Engineer: The target is an anti-sigma factor antagonist from Aliidiomarina: MSLTTEYANEGKQFIIHVSGRFDFSRVQEFRKSYDGMKESVRQVVIDFRKTEYIDSSGLGMLLNMRKSLGVDGRSYYLINCTASVRKVLDISRFDKLFVID

The starting nanobody, numbered sequentially, is: QVQLQESGGGLVQAGGSLRLSCAVSGSISNIYYVGWYRQAPGKQREFVASIIGRGLINYRDSVKGRFTISRDNAKNTVYLQMNSLKPEDTAVYYCNARQVRYSGGIYVEQYWGQGTQVTVSS

Structure prediction before any mutation:
């Protein structure tokens, strides 16, 4: 099991906790993680505490999620990024689309 | 094993202030979420405030601007500063902490304190 999900704040917050590499090998698992996400969710949070690697496929996975779930009434957060992950996100200007903590 | 102990409740007149504390003991390195919830007699437990990581903070609309959540990592304590208290804020207040476990898979564990009573008289 390389990820788990949960709701918080009476269903307003959806949190995906990931571990290991965030690359194309995780595409289906990550896509399934937000299938059926409650409509009440206003914040989607990705927790990268145990992820040391992200590549262009991983970035695409985040963009596809944001597109699929929509931006009207929803904000997207990337938290606990390691130095290596944060560097990739910064170079790719992901701060324009995600709040990076 | 994580244990939570709330304190700081009491009786206060409307317009007054209280500061609740949630002391977190045990292994806290993986505590990523701390939330305050409340429950009045005959009602469902409801969300009040939460903090994730360094400062992703959320409030229930009815307390926004009056309540402030903060975290003091040196003391392993999360606070809820409650200002401009109203009779409607009367409830037992509970601290909720969530930890991610990475041994044997990835999963979330939740912990609840025993609660502290807040009573706001008119």
């Amino acid at each position: 099991m390389s990820l788990t999900t949960e709701y918080a704040n009476e269903g307003k917050q959806f949190i995906i906790h990931v571990s290991g590499r965030f690359d194309f090998s995780r595409v289906q698992e990550f896509r399934k993680s937000y299938d059926g996400m409650k409509e009440s969710v206003r914040q989607v949070v990705i927790d990268f505490r145990k992820t040391e690697y992200i590549d262009s496929s991983g970035l695409g996975m985040l963009l596809n999620m944001r597109k699929s779930l929509g931006v009207d009434g929803r904000s997207y957060y990337l938290i606990n990024c390691t130095a290596s992950v944060r560097k990739v996100l910064d170079i790719s200007r992901f701060d324009k689309l995600f709040v990076i903590d | 094993q994580v244990q939570l102990q709330e304190s700081g409740g009491g009786l206060v007149q409307a317009g007054g202030s209280l500061r609740l504390s949630c002391a977190v003991s045990g292994s806290i390195s993986n505590i990523y979420y701390v939330g305050w919830y409340r429950q009045a007699p005959g009602k469902q437990r409801e969300f009040v405030a939460s903090i994730i990581g360094r400062g992703l903070i959320n409030y229930r609309d009815s307390v926004k601007g009056r309540f402030t959540i903060s975290r003091d990592n040196a003391k392993n304590t999360v606070y809820l500063q409650m200002n401009s208290l109203k009779p409607e804020d009367t409830a037992v207040y509970y601290c909720n902490a969530r930890q991610v476990r990475y041994s044997g898979g990835i999963y979330v564990e939740q912990y609840w304190g025993q609660g502290t009573q807040v009573t706001v008289s008119s």

Analyst: All structures and outcomes here are computed, with binding changes reflecting how a prediction model rates each variant's interface.

Engineer: What does Y33→N do? In the binder's CDR1, Y33 rests against target A8 and hydrogen-bonds to N9.

Analyst: The modelled interface deteriorates. Asparagine only grazes A8, and both it and binder S50 lack the earlier bonds to target N9. A small polar group may cover this patch poorly.

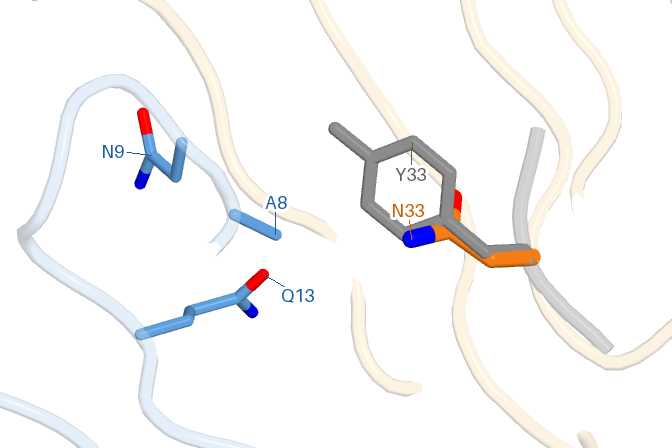
Y33→N beside target A8, N9 and Q13, with the old side chain gray, the new one orange and target residues blue. Throughout, dashed lines are the polar contacts of just the one model drawn; the discussion ignores those that don't recur across predictions.

Engineer: And I106→V in CDR3? The isoleucine lies across target M1, S2, L3, T4, H17 and V18.

Analyst: The prediction is essentially unchanged, so I106 stays. Valine gives up M1 and V18 but holds the rest, apparently preserving enough nonpolar contact despite being a carbon shorter.

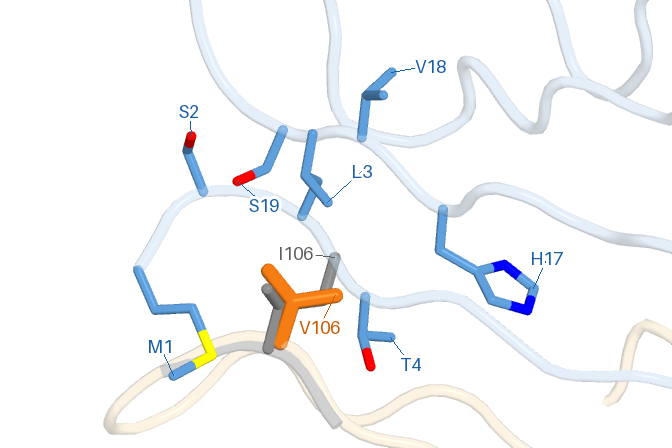
I106→V with target M1 to T4 and H17 to S19.

Engineer: What about I106→N, putting an amide on that same patch?

Analyst: It is a poorer predicted binder. Asparagine hydrogen-bonds to the target's S2 backbone and touches T4, but loses the other contacts. One polar bond probably cannot replace broad hydrophobic packing.

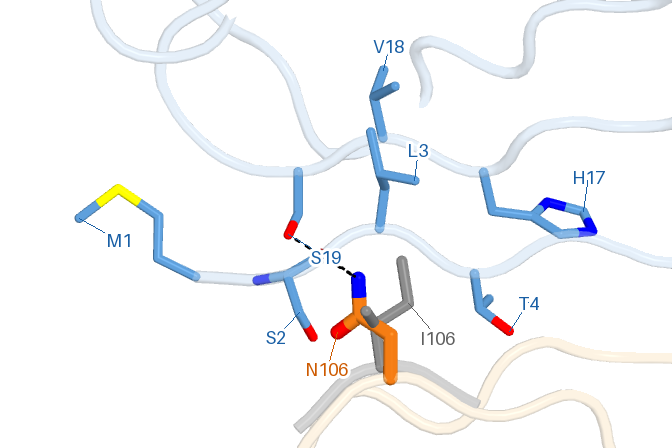
I106→N with target S2, T4, H17 and neighbors.

Engineer: In CDR3, R98 forms a salt bridge with target E6, hydrogen-bonds to the Y7 backbone and leans on A8. How does R98→Y fare?

Analyst: It falls far behind, and the model cannot place the binder reliably. Tyrosine lacks arginine's positive charge and multiple hydrogen-bond donors, which likely anchor the loop to this strand.

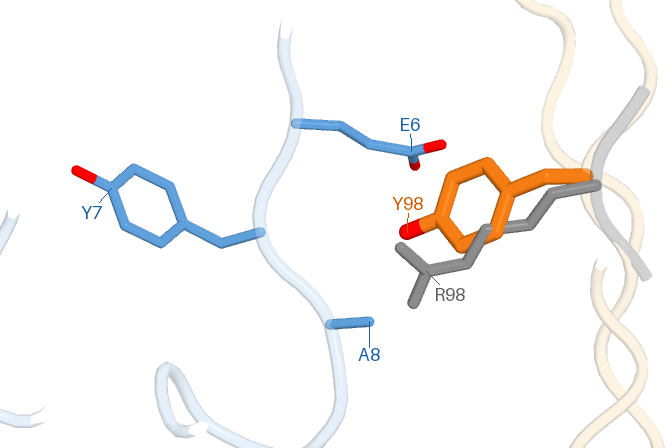
R98→Y laid onto the earlier design's pose, near target E6, Y7 and A8.

Engineer: V100, also in CDR3, sits against target H17. What happens with V100→T?

Analyst: The modelled interface improves, and this becomes the working design. The similarly shaped threonine still meets H17. Binder Y102 gains target R49, while binder I106 trades target L3 for S19. The hydroxyl may suit these polar surroundings, though no new hydrogen bond accounts for the gain.

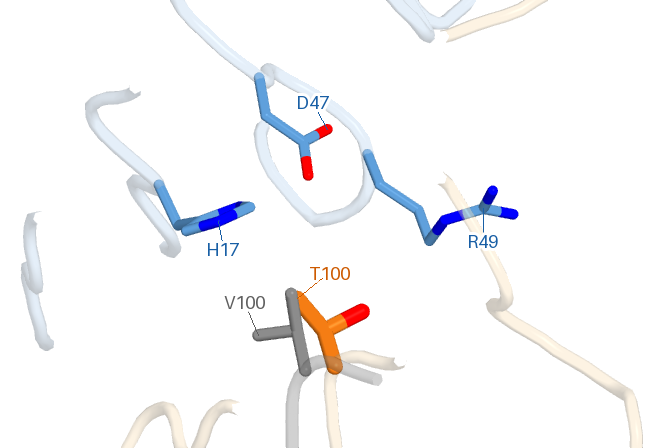
V100→T with target H17, D47 and R49.

Engineer: With T100 in place, CDR3's Y102 lies against target R49 and K50. What about Y102→N?

Analyst: Predicted binding drops sharply. Asparagine only brushes K50. Elsewhere, binder Y37 gains a bond to the target's N9 backbone and binder I52 loses target V45. The ring probably offers the long arginine and lysine side chains a broad surface that a short amide cannot.

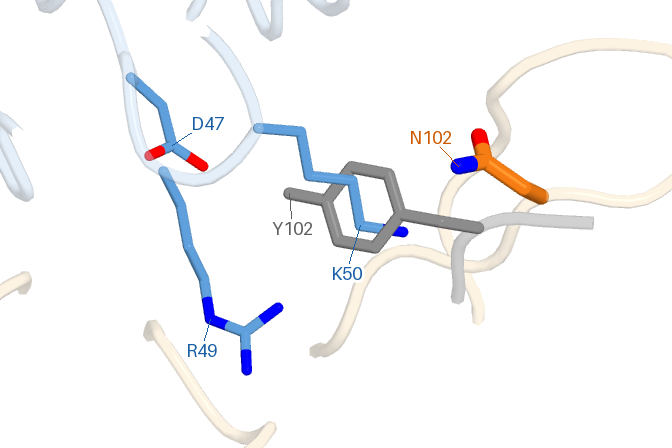
Y102→N with target D47, R49 and K50.

Engineer: And Y102→L, a nonpolar side chain facing those two basic residues?

Analyst: It comes out behind, though less severely than asparagine. Leucine keeps K50 but loses R49, and a new bond from binder N30 to target K50 does not compensate. Hydrophobic bulk seems to replace only part of what the ring provides.

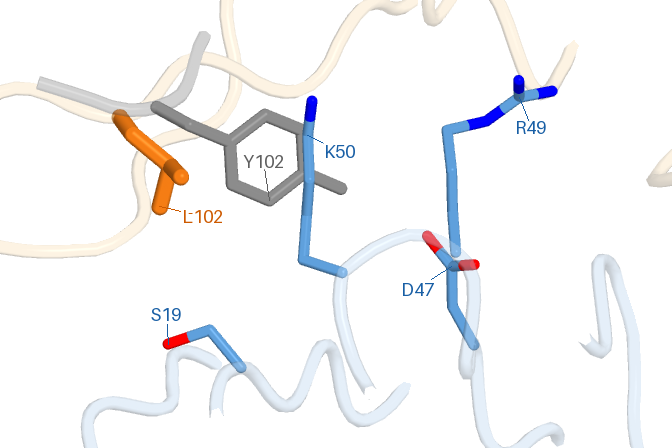
Y102→L with target S19, D47, R49 and K50.

Engineer: Binder I106 now covers target S2, T4, H17, V18 and S19, with a backbone hydrogen bond to S2. What does I106→S do?

Analyst: The modelled interface deteriorates badly. Serine hydrogen-bonds to T4 through both backbone and side chain, but the packing disappears, and binder Y102 loses target R49. Again, polar bonds look like a poor exchange for nonpolar coverage.

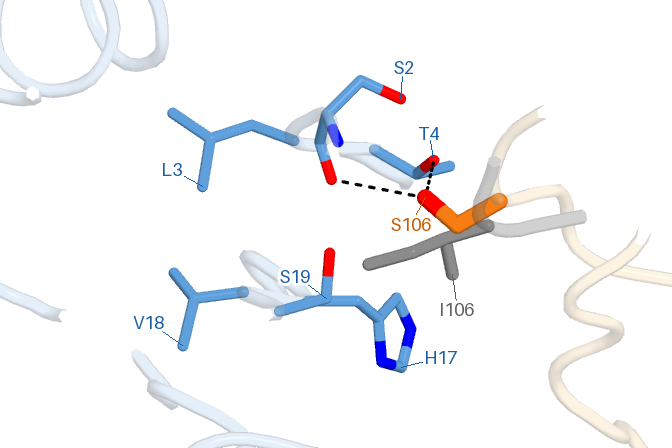
I106→S with target S2 to T4 and H17 to S19.

Engineer: How about Y33→L, replacing the tyrosine that touches target A8 and bonds to N9?

Analyst: This is a better predicted binder and becomes the working design, carrying V100→T + Y33→L. Leucine lightly contacts target A8 and I15. The N9 bonds vanish, as with asparagine, so they appear dispensable. Binder I52 loses target Q13 and V45, while binder G55 gains a backbone bond to target D101. Leucine may suit the nonpolar patch and let CDR2 settle differently, but its own slight contacts explain little.

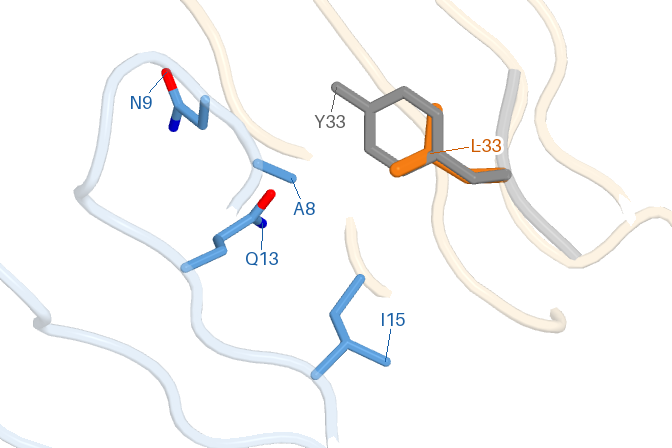
Y33→L with target A8, N9, Q13 and I15.

Engineer: What does R98→Y do in this background? The arginine still engages target E6, Y7 and A8.

Analyst: It is again a far poorer predicted binder, with no dependable binding geometry. The two retained mutations evidently do not relieve the need for arginine's interactions.

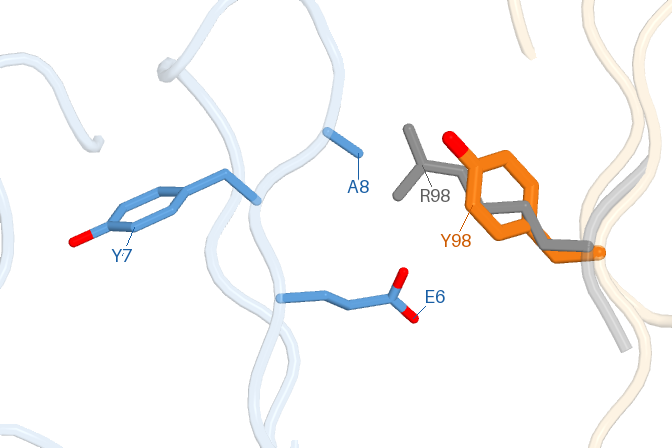
R98→Y superposed on the earlier design's pose, with target E6, Y7 and A8.

Engineer: In CDR2, G55 has that backbone bond to target D101. What about G55→R?

Analyst: The prediction holds level, and glycine stays. Arginine makes a salt bridge with D101 in place of the backbone bond. An ion pair at the target's probably exposed terminus may be worth no more than the bond it replaces.

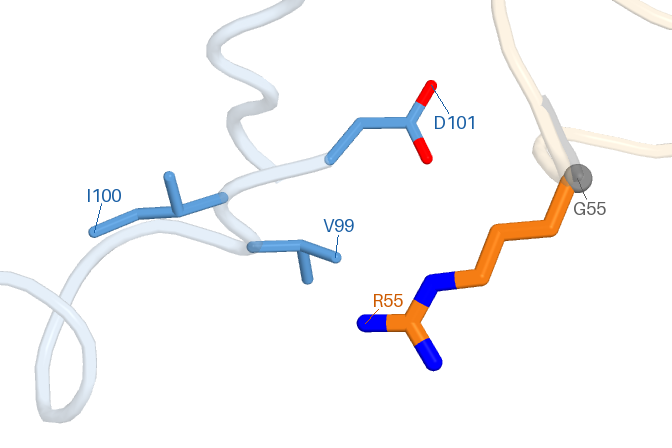
G55→R with target V99, I100 and D101.

Engineer: And T100→A, trimming the side chain that meets target H17?

Analyst: The modelled interface is about as good, and threonine remains. Alanine makes no consistent target contact, so touching H17 from here seems optional. Nor can the hydroxyl readily explain threonine's earlier gain. Perhaps valine was simply a less comfortable fit.

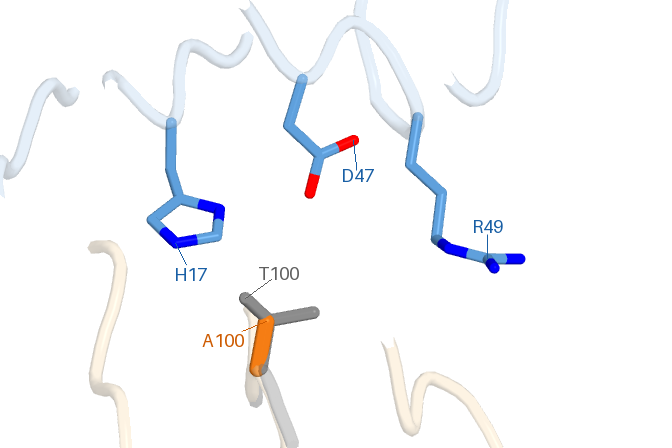
T100→A with target H17, D47 and R49.

Engineer: Binder L33 just skims target A8 and I15. How does L33→I compare?

Analyst: It comes out behind, despite firmer contact with I15. Binder S29 replaces N30 in bonding to target R49, binder Y32 gains a bond to target H17, and binder Y102 loses target S19. Branching next to the backbone may shift CDR1, so shape seems to matter as well as hydrophobicity.

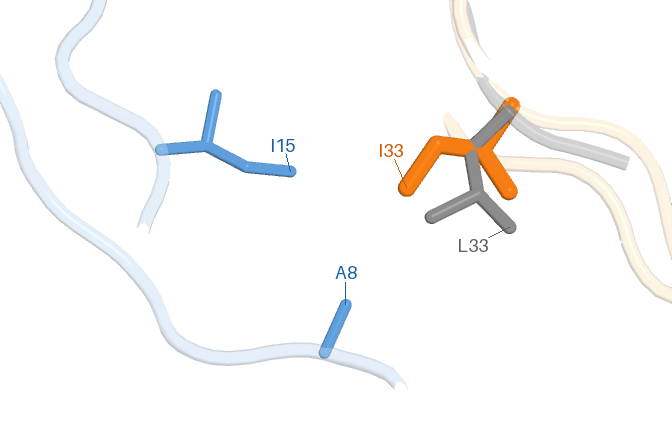
L33→I with target A8 and I15.

Engineer: Binder Y102 now touches target S19, R49 and K50. What does the negative charge of Y102→E do?

Analyst: It makes a much poorer predicted binder. Glutamate touches only K50 and forms no salt bridge, and binder G55 loses its bond to target D101. Opposite charge apparently cannot substitute for the ring's surface.

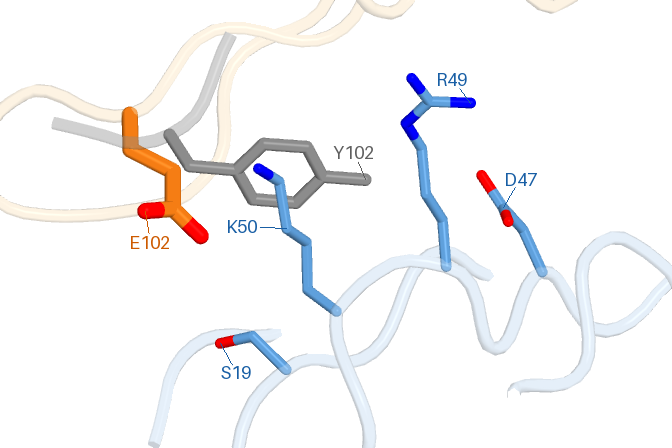
Y102→E with target S19, D47, R49 and K50.

Engineer: What about I106→T? Isoleucine still spans target S2, T4, H17, V18 and S19.

Analyst: The modelled interface deteriorates steeply. Threonine hydrogen-bonds to S2 and touches T4 but leaves the H17 to S19 strand, and the binder's G55 bond is lost too. Similarly shaped valine was tolerated in the starting design, which points to polarity as the problem.

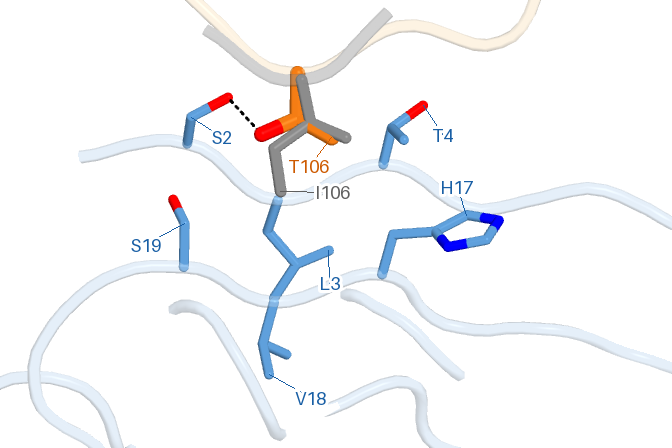
I106→T with target S2, T4, H17, V18 and S19.

Engineer: And I106→G, removing the side chain from that patch altogether?

Analyst: It lands far behind, and the prediction no longer settles on a trustworthy complex. Glycine offers no side-chain packing and probably loosens the loop as well.

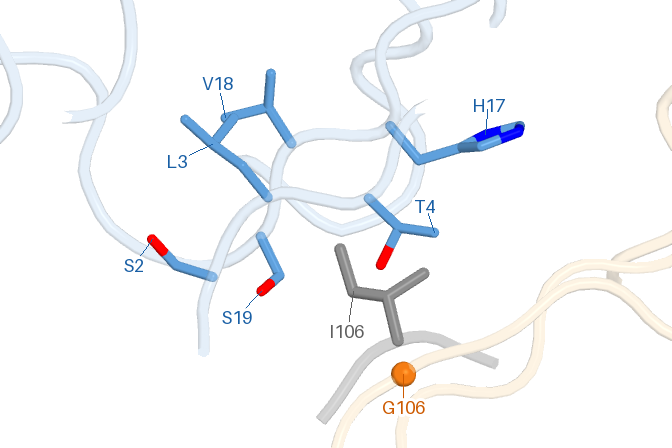
I106→G with target S2 to T4 and H17 to S19.

Engineer: In CDR2, R54 lies against target D101 and hydrogen-bonds to it through both backbone and side chain. How does R54→Y fare?

Analyst: Predicted binding weakens. Only the bond from the binder's backbone survives, and the bond to target R49 passes from binder N30 to S29. A flexible, positive side chain likely suits this acidic terminus better than a rigid ring.

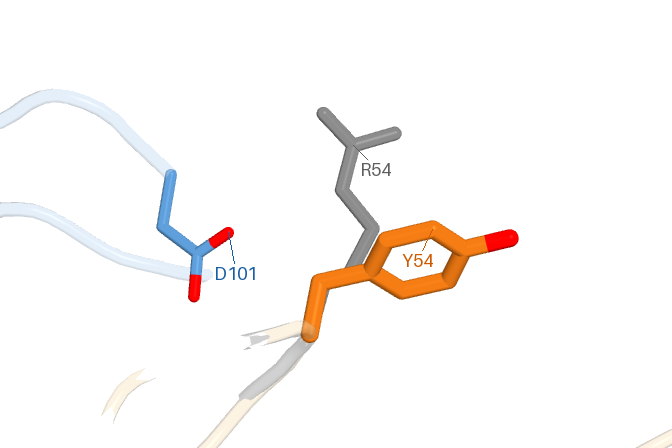
R54→Y with target D101.

Engineer: What about R98→F, setting a nonpolar ring where arginine meets target E6, Y7 and A8?

Analyst: It trails by a wide margin, with no reliable placement on the target. Phenylalanine can supply neither the salt bridge nor the side-chain hydrogen bond, consistent with the tyrosine results.

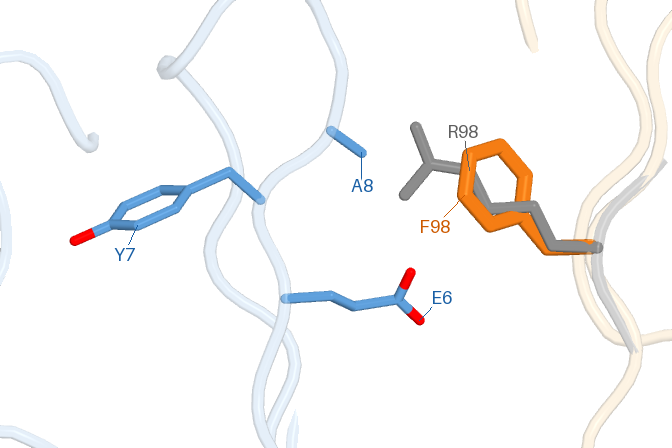
R98→F laid onto the earlier design's pose, near target E6, Y7 and A8.

Engineer: Which design is best overall?

Analyst: The one carrying Y33→L + V100→T, a far better predicted binder than the start, with a confidently modelled interface: QVQLQESGGGLVQAGGSLRLSCAVSGSISNIYLVGWYRQAPGKQREFVASIIGRGLINYRDSVKGRFTISRDNAKNTVYLQMNSLKPEDTAVYYCNARQTRYSGGIYVEQYWGQGTQVTVSS

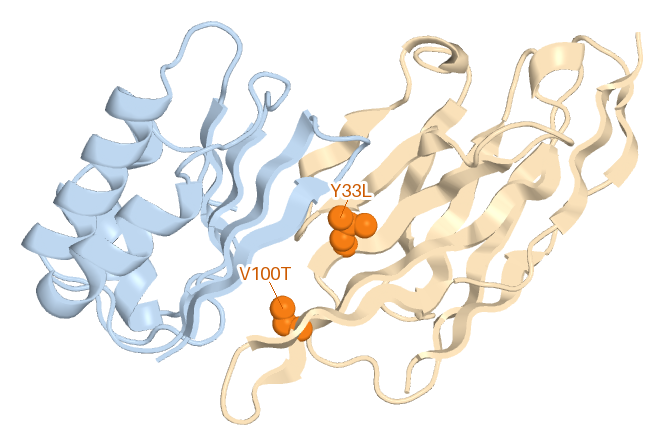
The final complex, with the target pale blue, the binder pale orange and the side chains that differ from the start as orange spheres.

Engineer: What does this target want from a binder?

Analyst: The predictions favor three CDR3 anchors: arginine at 98 for target E6 and the Y7 backbone, tyrosine at 102 against target S19, R49 and K50, and isoleucine or perhaps valine at 106 across the target's T4 and H17 strands. They also prefer leucine at binder position 33, threonine or alanine at 100, and arginine at 54 beside target D101, while 55 accepts glycine or arginine. Binder N30, Y32, F47, I52, L56, N58 and V108 also make contact, but their preferences are untested.

The predictions argue against aromatics at 98, polar residues or glycine at 106, and asparagine, glutamate or leucine at 102. They also disfavor asparagine or isoleucine at 33 and tyrosine at 54. Where a side chain covers a broad patch of this target, keeping that coverage appears to matter more than adding a hydrogen bond or an opposite charge.